A tyrosine on a strand of the target, a VOC family protein from Acidimicrobiales, offered an aromatic ring and a hydroxyl amid a largely hydrophobic site. A 67-residue minibinder was modelled against that surface. All structures and binding outcomes here were predicted by computer, not measured.

Target: MGILARNPHEEGEEETSEESGEPVEPVGEIDLDDGVVLRAIDHVAIVVEDLDDAISDHRDLYNTYVEHREELHGEGAEIAFLDIGGSSVALIAPTDADSQYGQFLAEGGPGLHHIAYRVRDIDATLEALAEAGRELIDSEPVRGPRSSRVAFVHPDSAYGVLVQLVER

Starting binder: SSSSAFEAFFSKELLQEMDEVKKKFGMPDFKTKEEFMEWLKENMGKMTGEEMALAIAAFHVDFMARQ

Predicted structure:
């Protein structure tokens, strides 16, 4: 049931269709393999126009400080991670206006780009998400900042949040 | 149903942390990301960075669950 839909799709809601071939296990009642559990927020990523200004603003307004800064080689951007108590704010500034981050700014200005969740086994997690019917942007992990392996998961809708998985 | 399946991937502890932030700040159900971002701007001055990140995650999970 659970189809209190403001969204019309909820009519087919008894569809008990088993996505990815297995019935959905009751939420929170059966242990998932620890390797595929989204255990923590790794970071929230915000695209900004100027990295130094944004770092200064976060220090001055929110008492958060840079713990790591790195170029995103091949992506035309620089990223800074600010520690917020186990998670980070990732500030991303384009260095190339034609990069995805430069285009992000041109289309809508500074703002939230994605949320990243930490996993122990990103390969197993991507496989499990695909089996559960989730569309992946990256079907295999790529090298990310802070010596991580990362992969984007497709948002569920045009209004959804872009999700990144992080193994580090 | 696919959003229910995805929610099953979150640890109980992380979902509890999200729920605590939702209750602490009276986070409503948002229809759009823009409504959420406007609310967040009004409330983030009262939040720690961790609470802000959890509010974003809670919005993500709640919004996705309603797809």
């Amino acid at each position: 049931m659970g189809i209190l839909a403001r969204n019309p799709h909820e009519e087919g809601e008894e569809e008990t269709s088993e996505e990815s071939g297995e019935p959905v296990e009751p939420v929170g009642e059966i242990d998932l393999d620890d390797g595929v559990v989204l255990r923590a927020i790794d970071h929230v990523a915000i695209v900004v126009e100027d990295l130094d200004d944004a770092i200064s603003d976060h220090r001055d307004l929110y008492n958060t400080y840079v713990e790591h800064r790195e170029e995103l080689h091949g992506e035309g951007a620089e990223i800074a991670f600010l520690d917020i108590g186990g998670s980070s704010v990732a500030l991303i500034a384009p260095t190339d206006a034609d990069s995805q981050y430069g285009q992000f700014l041109a289309e809508g200005g500074p703002g939230l780009h994605h949320i990243a969740y930490r996993v122990r086994d990103i390969d197993a997690t991507l496989e499990a998400l695909a089996e559960a019917g989730r569309e992946l942007i990256d079907s295999e992990p790529v090298r990310g900042p802070r010596s991580s392996r990362v992969a984007f998961v497709h948002p569920d809708s045009a209004y959804g949040v872009l999700v990144q998985l992080v193994e580090r | 149903s696919s959003s229910s399946a995805f929610e099953a991937f979150f640890s109980k502890e992380l979902l509890q942390e999200m729920d605590e932030v939702k209750k602490k700040f009276g986070m409503p159900d948002f229809k759009t990301k823009e409504e959420f971002m406007e609310w967040l701007k009004e409330n983030m001055g009262k939040m720690t960075g961790e609470e802000m990140a959890l509010a974003i995650a809670a919005f993500h999970v709640d919004f996705m669950a309603r797809q």

The tyrosine, Y117, hydrogen bonded to binder H60. From the same fourth helix, A53, L54 and A57 covered target I41, while I56 met target V44, L112 and I115. On the binder's first helix, F6 and F9 lay against target L38 and L129. Each round modified the best design so far, called the reference, initially this starting binder.

Round 1 swapped L to M at position 14 and A to L at position 53. The bottom line was poorer predicted binding. M14, on the second helix, kept target R39 and A40 and added I41 and Y117, while L53 reached beyond target I41 to V44. These added contacts did not explain the loss.

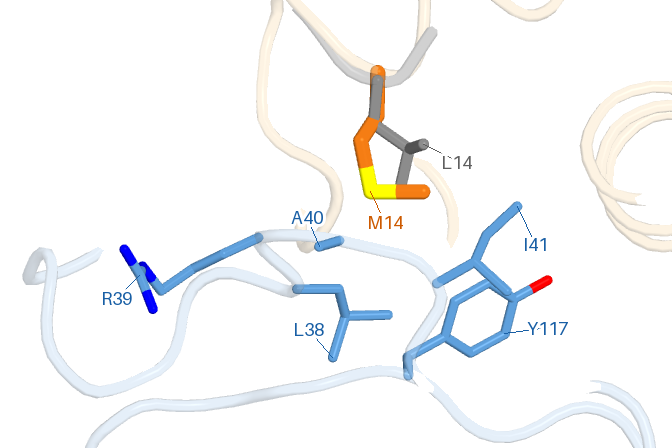
L to M at position 14 near target R39, A40, I41 and Y117, with the old side chain gray, the new one orange and target residues blue. Only one of the repeated predictions is pictured each time, with dashes for its possible hydrogen bonds; the text follows the consensus of the predictions, so the two can differ.

Round 2 swapped A to K at position 53 and I to V at position 56. Calculations indicated that this disfavored complex formation. K53 hydrogen bonded to target S87 and the I41 backbone, and V56 kept isoleucine's partners. However, the binder shifted, and F59, H60 and F63 each lost packing, suggesting that accommodating lysine unsettled the helix farther along.

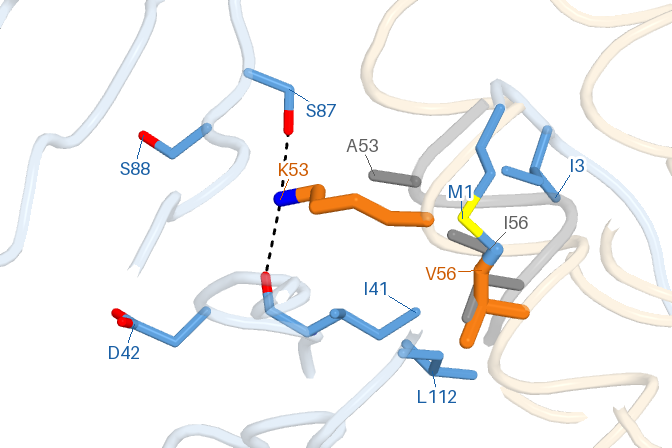
A to K at position 53 and I to V at position 56, with target I41, S87 and L112.

Round 3, E to D at position 50 and F to M at position 63, roughly tied the reference on predicted affinity and was not kept. E50 had grazed target I84 and G85, whereas D50 hydrogen bonded to S87 and the G86 backbone in that loop. M63 held target Y159 but lost G160, so gains and losses may have cancelled.

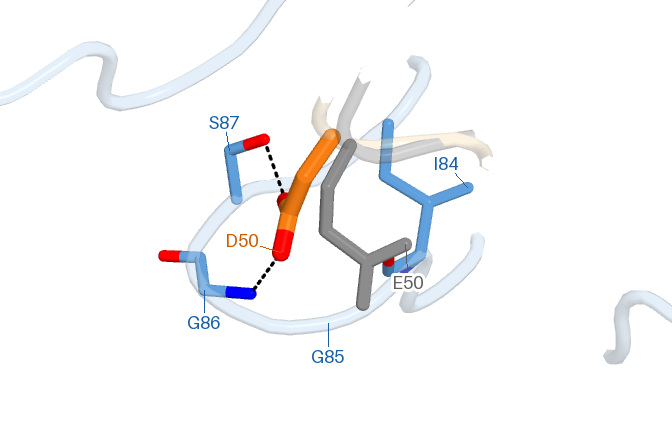
E to D at position 50, beside target I84 through S87.

Round 4 evaluated I to T at position 56 and A to S at position 57, and the prediction was unfavorable. S57 added a hydrogen bond to target Y117, but T56 lost target V44, the binder moved, and H60 stopped packing against Y117. Hydroxyls probably paid a price for shedding water on this hydrophobic surface.

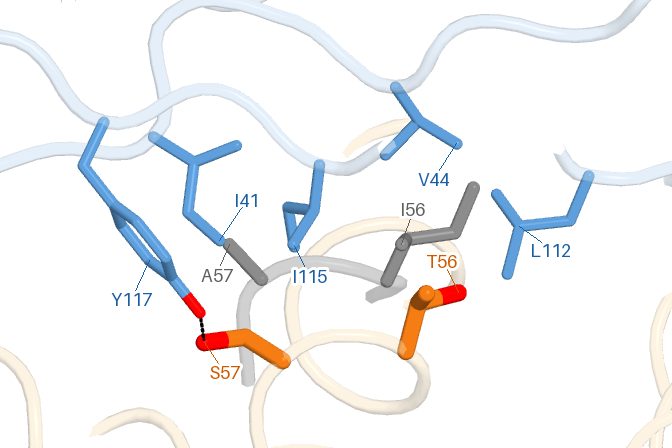
I to T at position 56 and A to S at position 57, with target V44, I115 and Y117.

Round 5 swapped I to M at position 56 and Q to R at position 67. The upshot was weaker modelled binding. M56 retained only target V44, and H60's hydrogen bond moved from target Y117 to the V161 backbone. Position 67 stayed peripheral, so flexible methionine may have been a poor substitute for branched isoleucine.

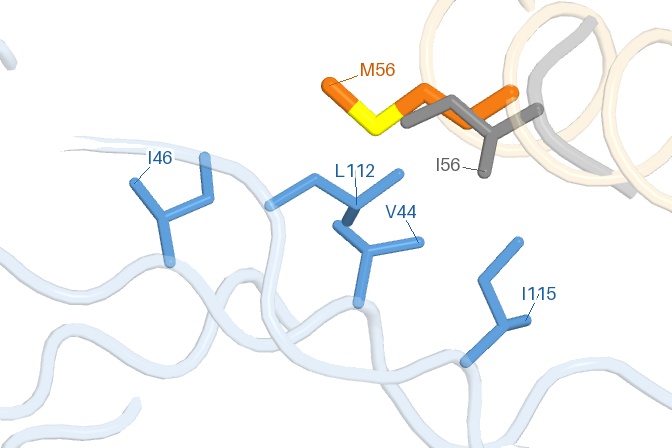
I to M at position 56, among target V44, L112 and I115.

Round 6 swapped F to M at position 63 and M to L at position 64. Calculations rated the pair about neutral, and the reference stood. M63 again gave up target G160, while L64 turned a glancing contact with target D156 into packing, perhaps in compensation.

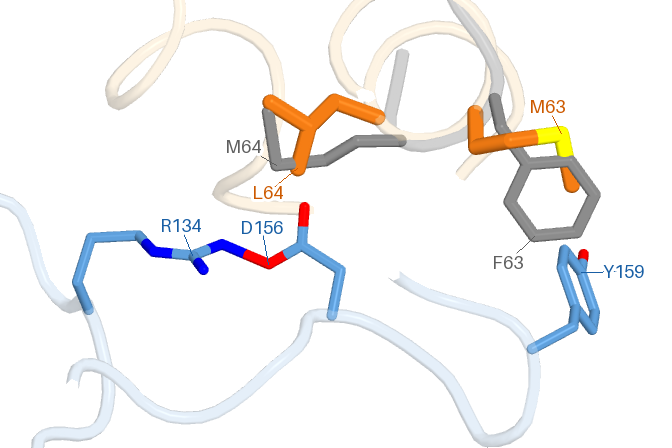
F to M at position 63 and M to L at position 64 near target R134, D156 and Y159, with the old binder overlaid on the new pose.

Round 7, A to W at position 53 and Q to S at position 67, lost heavily to the reference on predicted affinity. The binder could not be placed reliably. Since Q67 had hardly met the target, the likelier cause was a bulky indole where alanine had fitted against target I41.

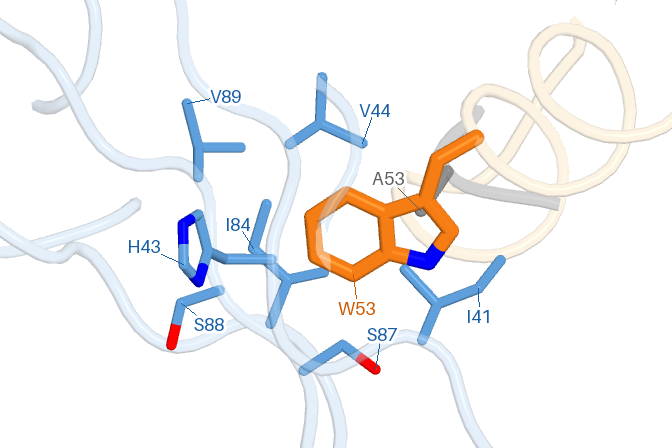
A to W at position 53, with target I41, V44 and I84.

Round 8 tested A to Y at position 57 and F to I at position 59, and the computed call was strongly unfavorable. No dependable binding arrangement emerged. Tyrosine plausibly overfilled alanine's space against target I41 and Y117, though replacing the F59 ring on target V161 could also have mattered.

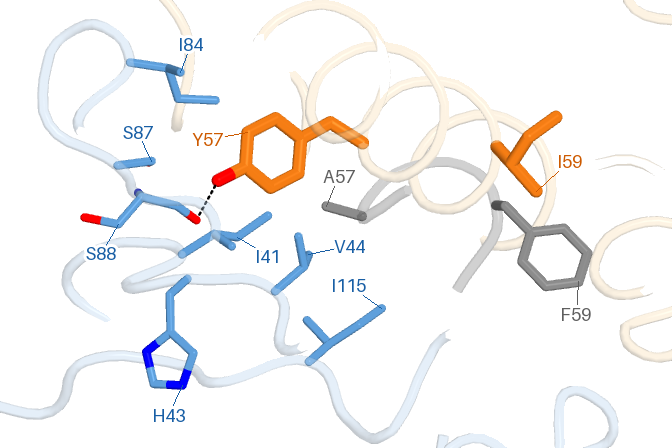
A to Y at position 57 and F to I at position 59, with target I41, V44 and I115.

Round 9 swapped S to A at position 2 and A to T at position 53. The result was poorer predicted binding. A2 only skimmed target G133 and R134. T53 added target V44 and I84, but binder I56 lost target I115, hinting that even modest growth at 53 disturbed nearby packing.

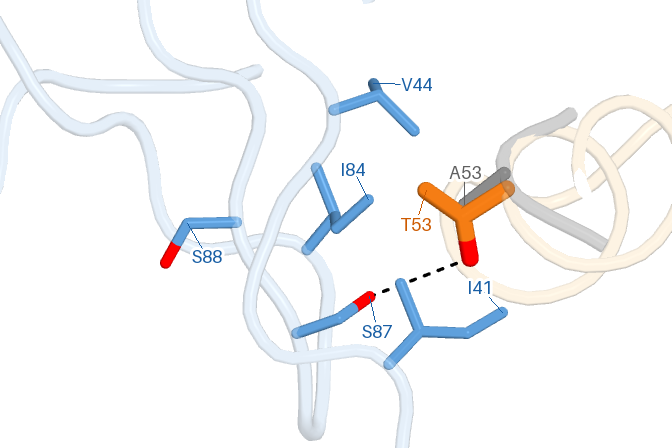
A to T at position 53, with target I41, V44 and I84.

Round 10 swapped S to L at position 1 and F to W at position 9, which was calculated to disfavor the complex. Position 1 still made no lasting contact. W9 kept the backbone hydrogen bond to target L38 but lost L32, V36 and A132. The binder shifted and F6 left target L38, L129 and R134, as though the larger ring had pried the first helix away.

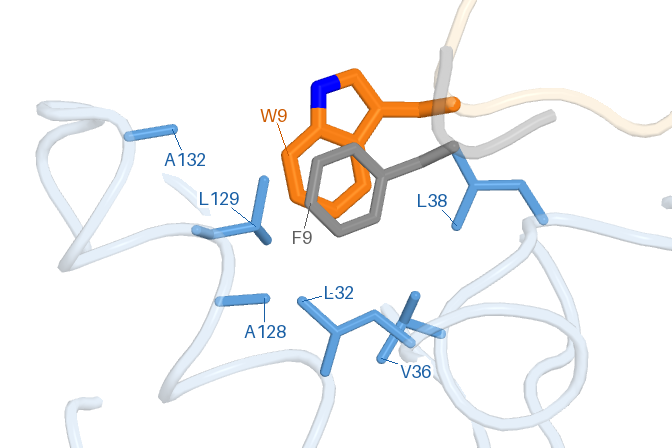
F to W at position 9, among target V36, L38 and L129.

Round 11, A to L at position 53 and I to M at position 56, trailed the reference on expected affinity. L53 gained target V44, but M56 again surrendered target L112 and I115. The binder moved and H60 lost its hydrogen bond to target Y117, echoing round 5.

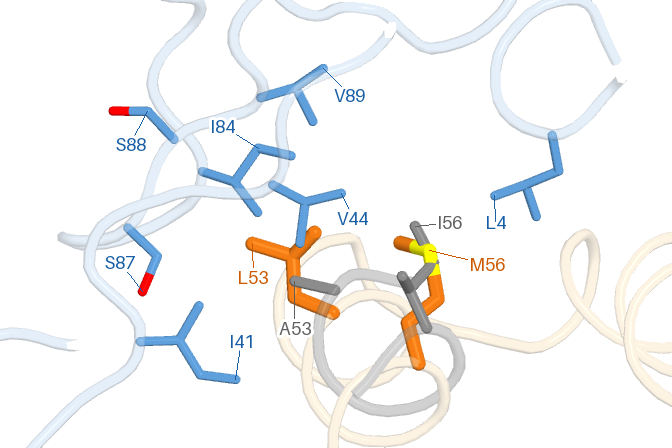
A to L at position 53 and I to M at position 56, with target I41, V44 and V89.

Round 12 assessed K to Q at position 12 and E to L at position 50, and the prediction was essentially neutral. Position 12 had no steady partner either way, and leucine, like glutamate, merely brushed the target loop around I84. Neither swap was kept.

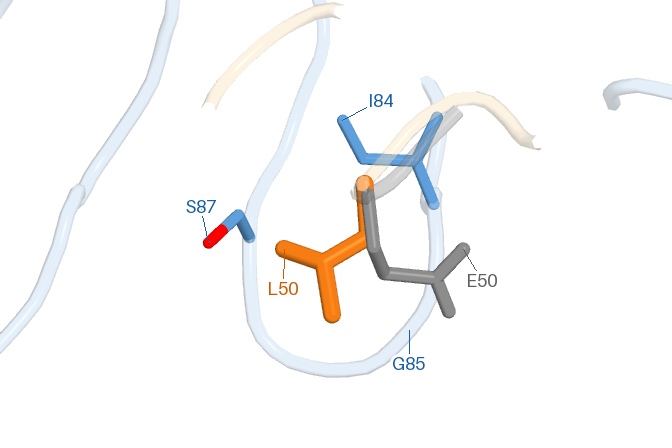
E to L at position 50, beside target I84, G85 and S87.

Round 13 swapped E to V at position 7 and E to M at position 50. The bottom line was improved predicted binding, and both entered the reference. M50 settled against target S87, while position 7 stayed off the interface and F9 lost target A132. Methionine may have fitted the loop better than aspartate or leucine had. Removing two negative charges near an acidic target could also have helped, and neither swap was tested alone.

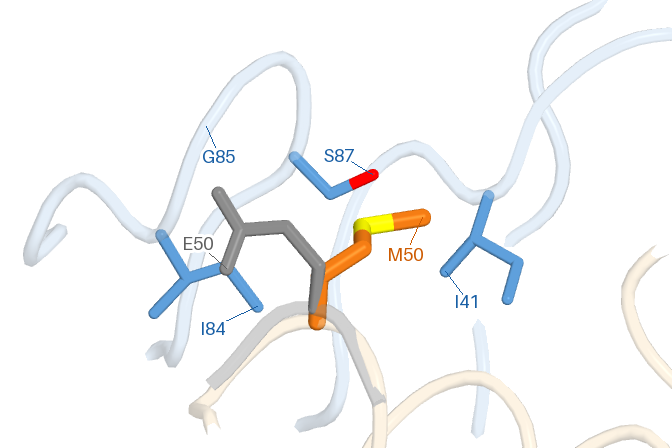
E to M at position 50, beside target I84, G85 and S87.

Round 14 swapped F to K at position 9 and A to L at position 57. Calculations indicated that this greatly disfavored complex formation, leaving no trustworthy pose. Either swap could have been responsible: lysine brought charge to the hydrophobic patch around target L38, and leucine added bulk against target I41 and Y117.

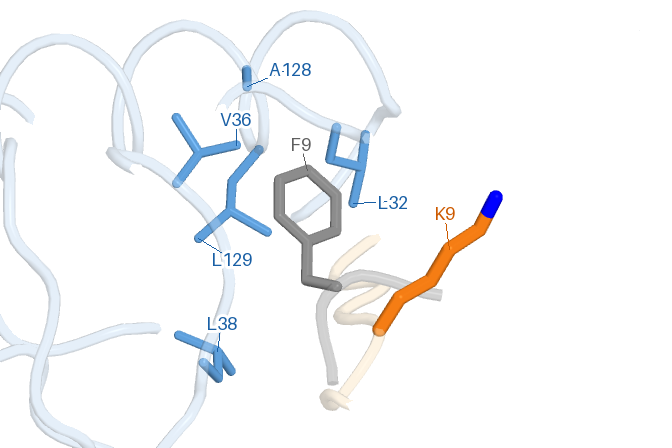
F to K at position 9 near target V36, L38 and L129, with the variant overlaid on the earlier design's pose.

Round 15, F to L at position 9 and M to L at position 64, beat the reference on predicted affinity and replaced it. L9 gave up target L32 and A128 but kept V36, L38, L129 and the backbone hydrogen bond. Binder S3 gained a hydrogen bond to target R134, although F6 lost target V163. L64 scarcely reached the target, so the smaller L9 may have seated the first helix better, but its effect was not isolated.

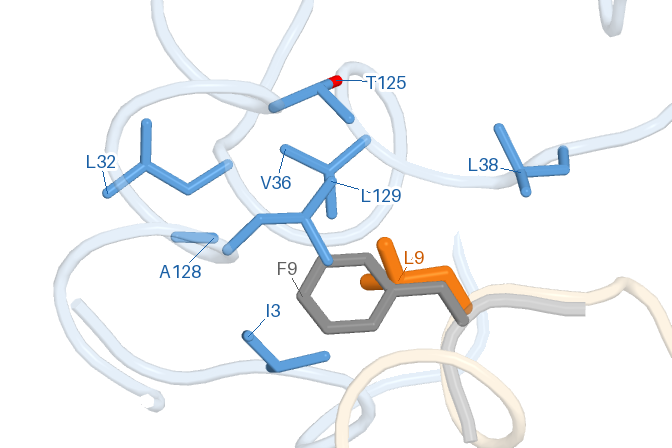
F to L at position 9, among target V36, L38 and L129.

Round 16 evaluated S to M at position 1 and L to V at position 9, and the computed verdict was sharply unfavorable. No reliable placement was found. S1 had only grazed target A132, so suspicion fell on valine, which favors helices less and was perhaps too short to span target V36, L38 and L129.

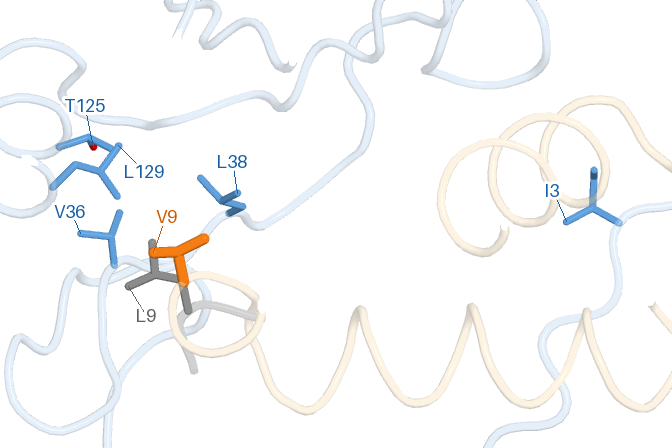
L to V at position 9, among target V36, L38 and L129.

The best design came from round 15 and was predicted to bind far better than the start. It carried E to V at position 7, F to L at position 9, E to M at position 50 and M to L at position 64.

Final binder: SSSSAFVALFSKELLQEMDEVKKKFGMPDFKTKEEFMEWLKENMGKMTGMEMALAIAAFHVDFLARQ

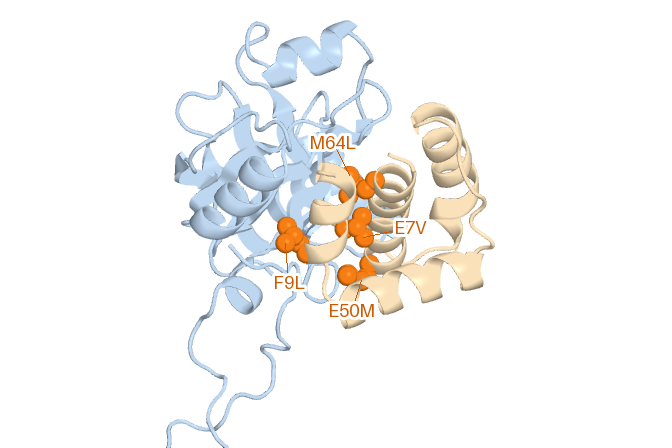
The final complex, with the target pale blue, the binder pale orange and side chains differing from the start as orange spheres.

Overall, the predictions favored a binder covering two hydrophobic patches with closely sized side chains, though paired swaps left individual preferences inferred. Around target L38 and L129, that meant F6 and leucine at 9, with backbone hydrogen bonds from L9 and S11 to target L38. Around target I41 and Y117, it meant alanine at 53 and 57, isoleucine at 56 and a hydrogen-bonding H60, flanked by methionine at 50 and hydrophobic residues at 59 and 63. The changes to avoid were larger residues at 53 or 57, valine, threonine or methionine at 56, and tryptophan, lysine or valine at 9.